User: The target is an SCP2 domain-containing protein from Alphaproteobacteria: MPSTEILDALNADPSVQRRLRFANCVFRIETGGDCWLLALQGGKVAPAPADAAADVTIRIAPEAWAAFQQPVPPPGCHDIYAMAETGRADVSGDFLTLFRYSYVLKDILQQLATGRMFG

The starting binder is a nanobody: DVQLVESGGGLVQPGGSLRLSCAASGRTSNIFVIGWFRQAPGKAREFVVAINFLGRIYDAVSLEGRFTISRDNAKNTVYLQINSLRPEDTAVYYCASSSRWLSRNDDFVKRMDYWGQGTLVTVSS

Backbone model:
Amino acid sequence: MPSTEILDALNADPSVQRRLRFANCVFRIETGGDCWLLALQGGKVAPAPADAAADVTIRIAPEAWAAFQQPVPPPGCHDIYAMAETGRADVSGDFLTLFRYSYVLKDILQQLATGRMFG
Amino acid sequence: DVQLVESGGGLVQPGGSLRLSCAASGRTSNIFVIGWFRQAPGKAREFVVAINFLGRIYDAVSLEGRFTISRDNAKNTVYLQINSLRPEDTAVYYCASSSRWLSRNDDFVKRMDYWGQGTLVTVSS
């Protein structure tokens, strides 16, 4: 699971707070054998309960996940849509939820995976 | 869950045109892709054309552009326009949808989650 320190830094970011202000959804993220269940709720990101139903599930191929974590990810691995369109990620669930939060989710996942804080 | 209802099938002469409709209801925010399939007597179900939630269209190259999909999001309805109809187009036409983002190399027949009951198109003189 993501570290408490990185989650606290994410939740202190005014941009994250604003972009998630009305959020109430759960994303399931599967990468390289790991599974993250992320609740986006009320301006915050937190681990969801282990039995929570996901609104959107994203399964990212291990090589794409590694590429996504680079400081400048290559084309095709740079965001969720690119990975999905090229078969590097399997995306399912509620497309309205995905559509609304895909860009902020990309930023969240990069920070959680790399430990880097983006402004 | 998603329910899909096809309409517009019928008897038509070679060279004619037909427009099929597929009305979607239920949890329509789960429709990542929706499209048309057909099954001729004694043959396997085959992919015709689909449109995803971003508006990207996937079509079977062998159908020579005679099949056009369009969407009315306000009505949660997709349409299939079939032009220059031939006897080999005789089939039951099905609407189907998937709650998964499909890419160009996916087997669309195998990846669909919800199917309509079909509408028969007969092309004969």

Where do they meet?

Model: The site includes target helix residues Y81, A84, E85, F95, L96, L98 and F99, plus a strand and loop from D90 to D94. Numbering is sequential along each chain, not by an antibody scheme. Structures and binding effects alike are computed estimates, untested by experiment.

User: What happens with binder edits F to V at position 53 and W to R at position 101?

Model: Predicted affinity is far lower, and no reliable pose emerges. Originally, F53 in CDR2 touches target F95, while W101 in CDR3 nestles among target Y81, A84, E85, V91 and L98. Charge may suit that largely hydrophobic pocket poorly, but this variant cannot separate the edits.

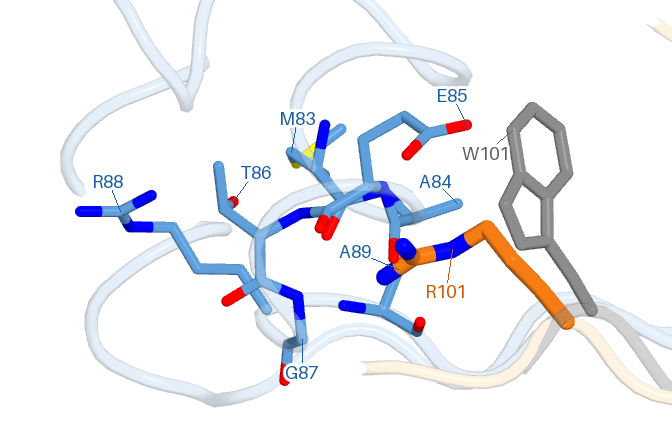
W to R at position 101, overlaid on the earlier pose near target A84 and E85, with the old side chain gray, the new orange and the target blue. Each close-up shows one of several predicted models, with close polar atoms joined by dashes; the discussion ignores those that don't recur across predictions.

User: What about T to I at position 28 with N to R at position 30?

Model: This variant is expected to be a stronger binder and becomes the best design so far. In CDR1, position 28 still only grazes target F95, but R30 rests against target G93, which asparagine merely brushed. Its charge may suit nearby target D94, though either edit could be responsible.

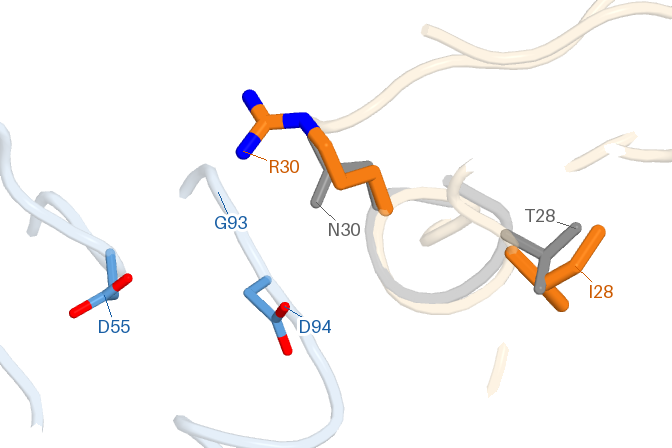
T to I at position 28 and N to R at position 30, with target D55, G93 and D94.

User: And W to R at position 101 alone?

Model: The modelled interaction gets much weaker, with no dependable pose. This edit is damaging by itself, probably because arginine cannot replace the broad ring that fills the pocket and hydrogen-bonds to target E85.

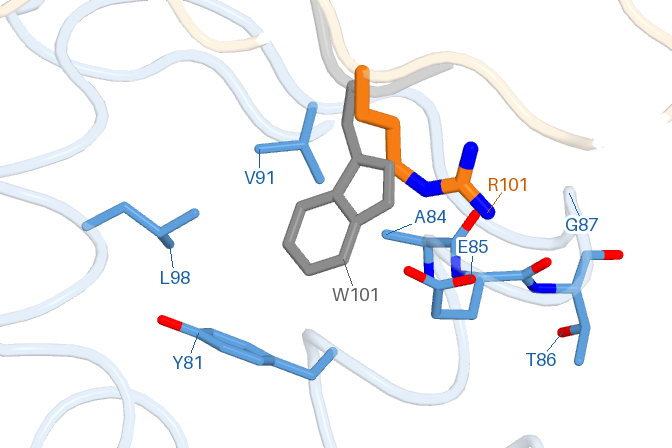
W to R at position 101, overlaid on the earlier pose among target Y81, E85, V91 and L98.

User: How does R to I at position 56 fare?

Model: Predicted affinity is essentially unchanged, so R56 stays. Its salt bridge to target E85 disappears, but binder Y58 gains a hydrogen bond to that glutamate and binder S103 leans against it, perhaps compensating.

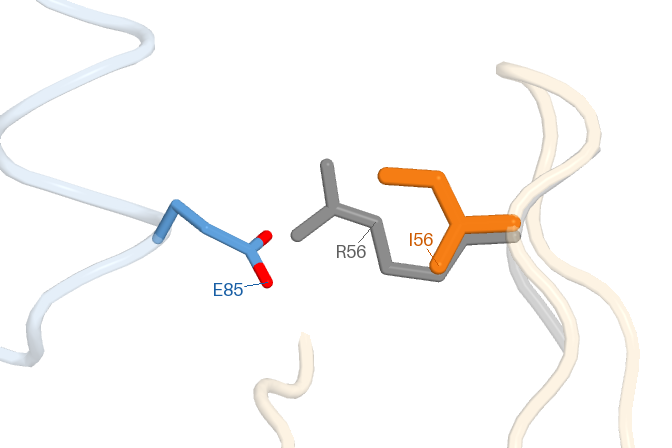
R to I at position 56, beside target E85.

User: What about I to V at position 31 with L to G at position 54?

Model: The pair is predicted to destabilize the complex. Position 31 loses only a glancing contact with target F95, while glycine gives up leucine's packing against target Y81. Binder F32 also loses contact with target V91, S92 and G93. Reduced packing is a plausible cause, though neither edit is isolated.

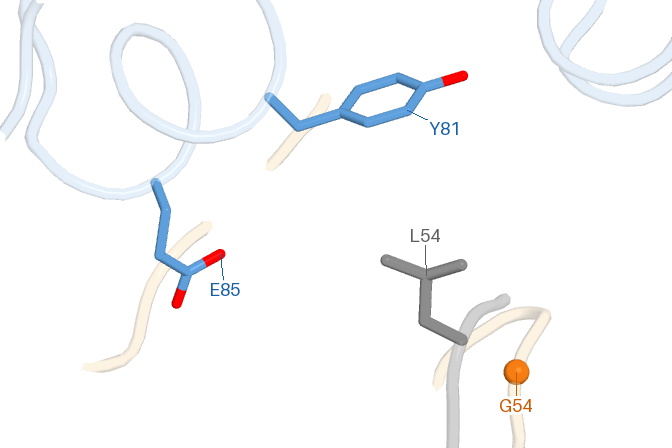
L to G at position 54, with target Y81 and E85.

User: And S to T at position 29 with S to L at position 99?

Model: Predicted affinity is higher, and both edits carry forward. T29 keeps serine's hydrogen bond to target D94, backbone bond to F95 and contact with L96, and adds packing against F95, plausibly through its extra methyl. L99 loses a backbone bond to target G93, but neighboring R100 gains a salt bridge to target D90, despite approaching the target's positive R59. Either edit could explain the gain.

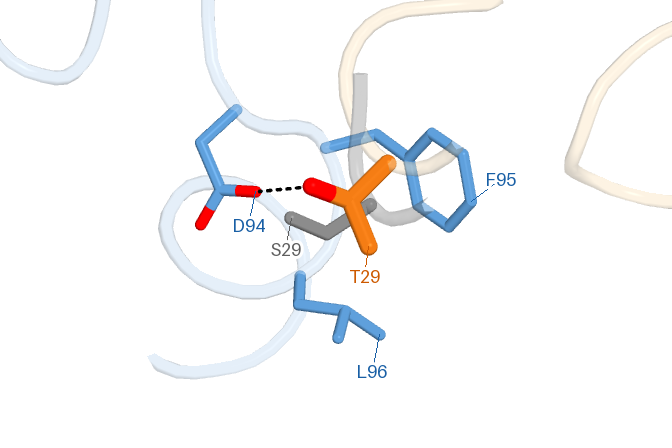
S to T at position 29, with target D94, F95 and L96.

User: What follows from F to Y at position 53 and Y to L at position 58?

Model: This variant is expected to be a much weaker binder and cannot be placed reliably. Beforehand, F53 lies against target F95 and Y58 skims target E85. An added hydroxyl may be unwelcome beside a hydrophobic surface, but the edit at 58 could also matter.

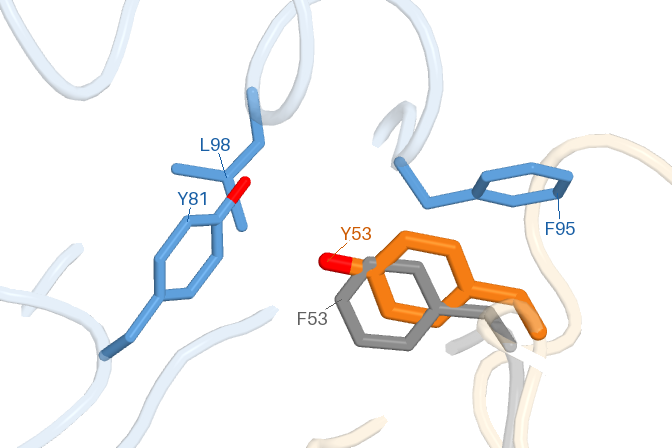
F to Y at position 53, with target Y81, F95 and L98.

User: How about T to Y at position 29 with W to L at position 101?

Model: The modelled interaction gets far weaker, leaving the pose uncertain. Tyrosine may be too bulky for threonine's place beside target D94 and F95, and leucine too small for tryptophan's pocket.

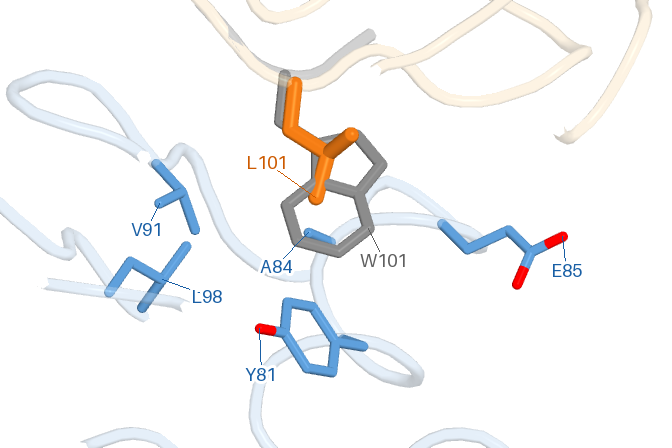
W to L at position 101, with target Y81, E85, V91 and L98.

User: And T to N at position 29 with R to Q at position 56?

Model: Predicted affinity is lower. N29 keeps the backbone bond to target F95 but loses the packing there and the hydrogen bond to target D94. Q56 trades a salt bridge with target E85 for a hydrogen bond, and binder W101 loses its own bond to that residue. These losses may add up.

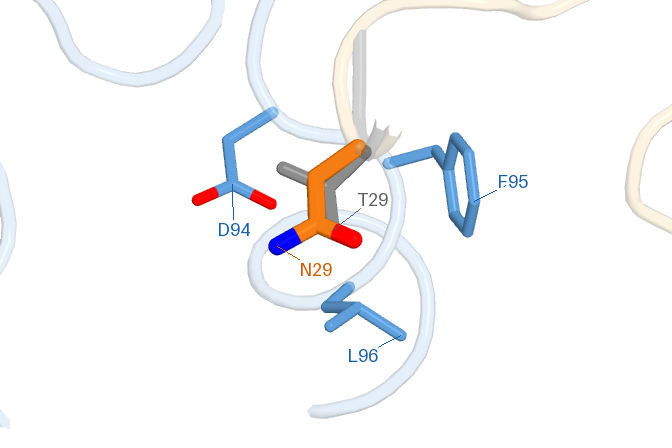
T to N at position 29, with target D94, F95 and L96.

User: What does F to V at position 53 do alone?

Model: It is predicted to stabilize the complex and joins the best design so far. Valine touches target F99 as well as F95, and binder N52 gains a hydrogen bond to target E85. The smaller side chain may let CDR2 settle more snugly. In the first variant, arginine at 101 probably masked any benefit.

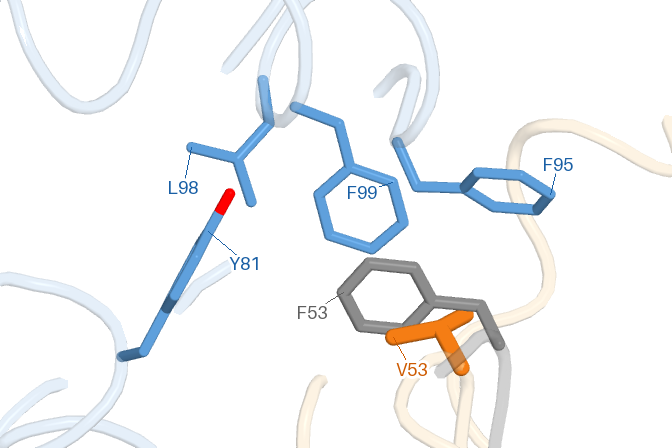
F to V at position 53, with target Y81, F95, L98 and F99.

User: What about R to D at position 30?

Model: Predicted affinity is much lower. Arginine's contact with target G93 is gone, and aspartate puts a negative charge near target D94, suggesting repulsion.

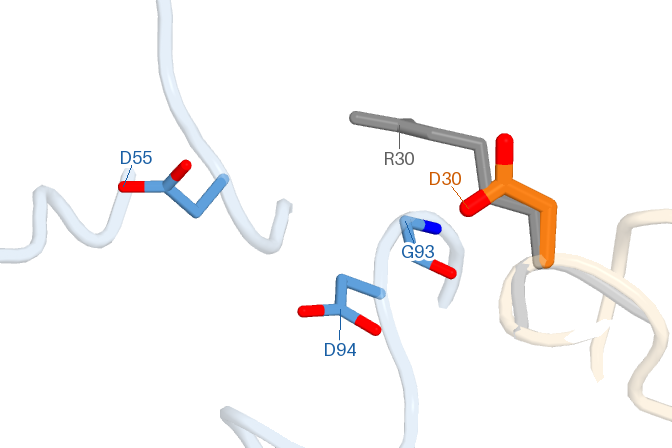
R to D at position 30, with target D55, G93 and D94.

User: And V to I at position 53?

Model: The modelled interaction stays about the same, so valine remains. Both branched side chains meet target F95 and F99, and the extra carbon apparently adds little.

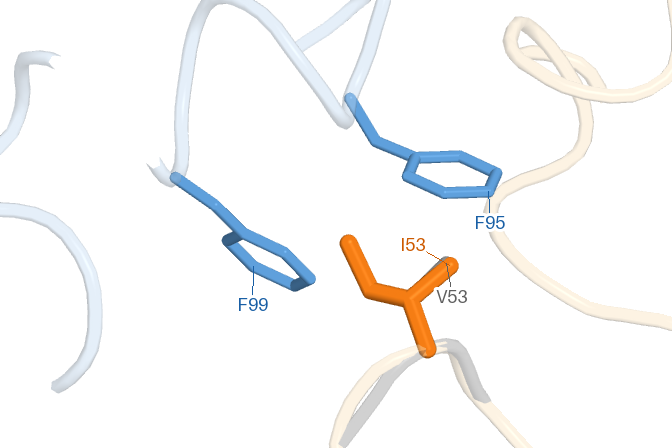
V to I at position 53, with target F95 and F99.

User: How do W to L at position 101 and R to S at position 111 fare?

Model: Together they are predicted to destabilize the complex severely. L101 keeps the backbone bond to target V91, but its packing shrinks to target A84 and the hydrogen bond to target E85 vanishes. Since R111 only grazed target D90, the underfilled pocket is the likelier cause.

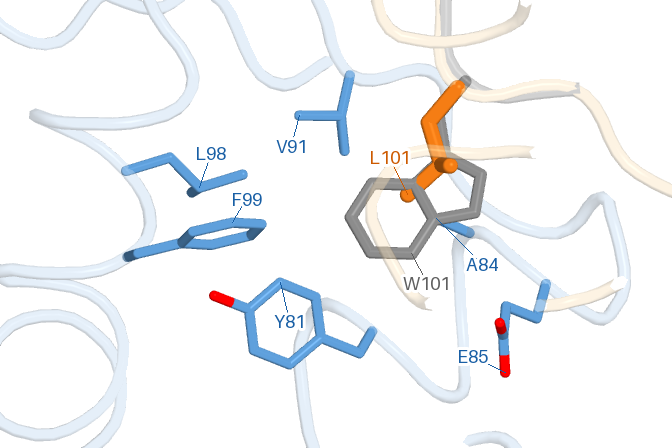
W to L at position 101, with target Y81, A84, V91 and F99.

User: What about F to V at position 32 with R to K at position 100?

Model: A far weaker binder is expected, with no trustworthy pose. In the best design so far, F32 spans target V91, S92, G93, F95 and L98, while R100 pairs with target D90. Valine probably cannot cover that surface. Lysine keeps the charge but may also contribute to the loss.

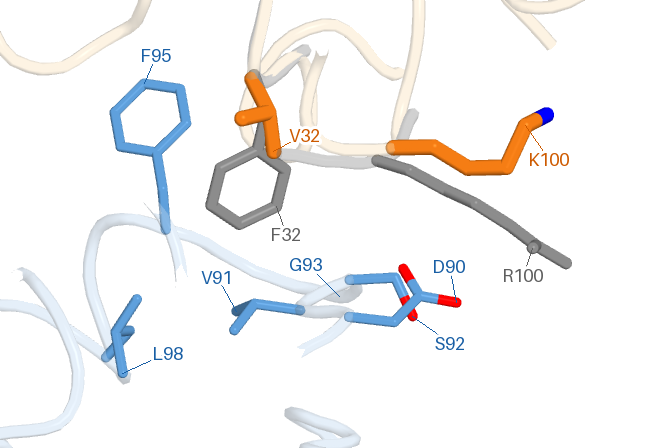
F to V at position 32 and R to K at position 100, overlaid on the earlier pose near target D90, V91 and F95.

User: And R to K at position 56 with W to Y at position 101?

Model: The modelled interaction gets weaker. K56 preserves the salt bridge to target E85, but Y101 no longer packs against target Y81, V91, L98 or F99. Binder positions 52 and 101 also lose their hydrogen bonds to target E85. The contacts point to the smaller ring, without isolating it.

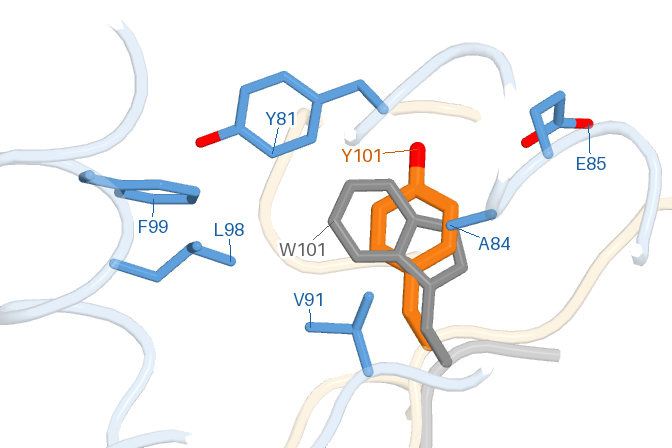
W to Y at position 101, with target Y81, E85, L98 and F99.

User: What happens with I to Q at position 28 and S to K at position 103?

Model: Predicted affinity is far lower. Position 28 still just brushes target F95, and position 103 shifts from target T86 to G87. These modest changes do not explain so large a drop.

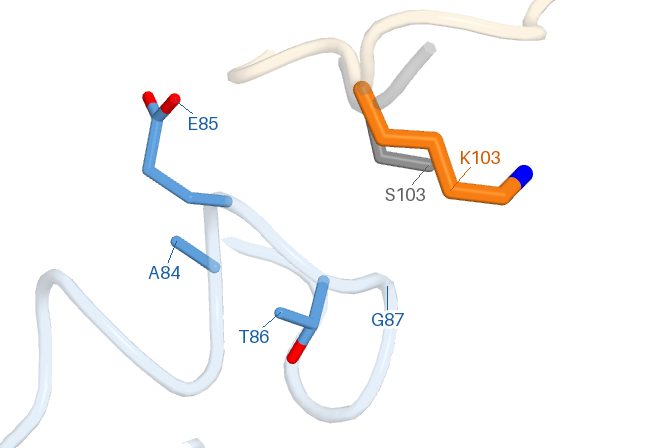
S to K at position 103, with target E85, T86 and G87.

User: Which design is best overall?

Model: It combines T to I at position 28, S to T at position 29, N to R at position 30, F to V at position 53 and S to L at position 99. Its modelled interface is confident, and its predicted affinity is far higher than at the start.

Its sequence is: DVQLVESGGGLVQPGGSLRLSCAASGRITRIFVIGWFRQAPGKAREFVVAINVLGRIYDAVSLEGRFTISRDNAKNTVYLQINSLRPEDTAVYYCASSLRWLSRNDDFVKRMDYWGQGTLVTVSS

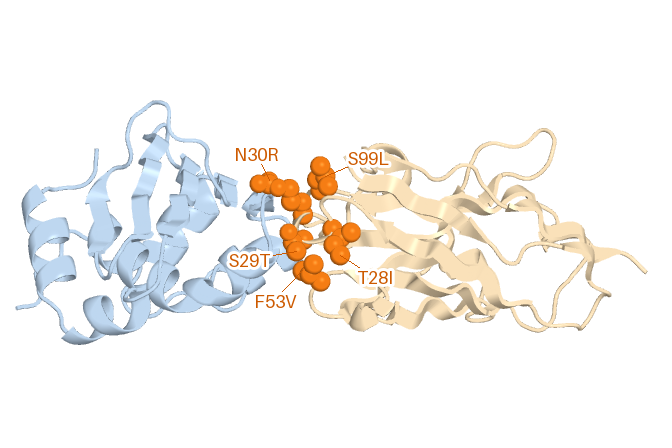
The whole final complex, with the target pale blue, the binder pale orange and side chains that differ from the start as orange spheres.

User: What does this target want from a binder?

Model: The predictions favor a hydrophobic center: tryptophan at binder position 101 filling the pocket, valine or isoleucine at 53 against target F95 and F99, and probably the binder's F32 and L54, whose evidence comes from paired edits.

Around it, they favor partners for the target's acidic residues: threonine at 29 bonding to D94, arginine at 30 nearby, and arginine at 100 facing D90. The salt bridge from binder position 56 appears dispensable.

They argue against negative charge at 30 and against replacing the binder's W101, and, less certainly, against larger side chains at 29 or smaller ones at 32 and 54.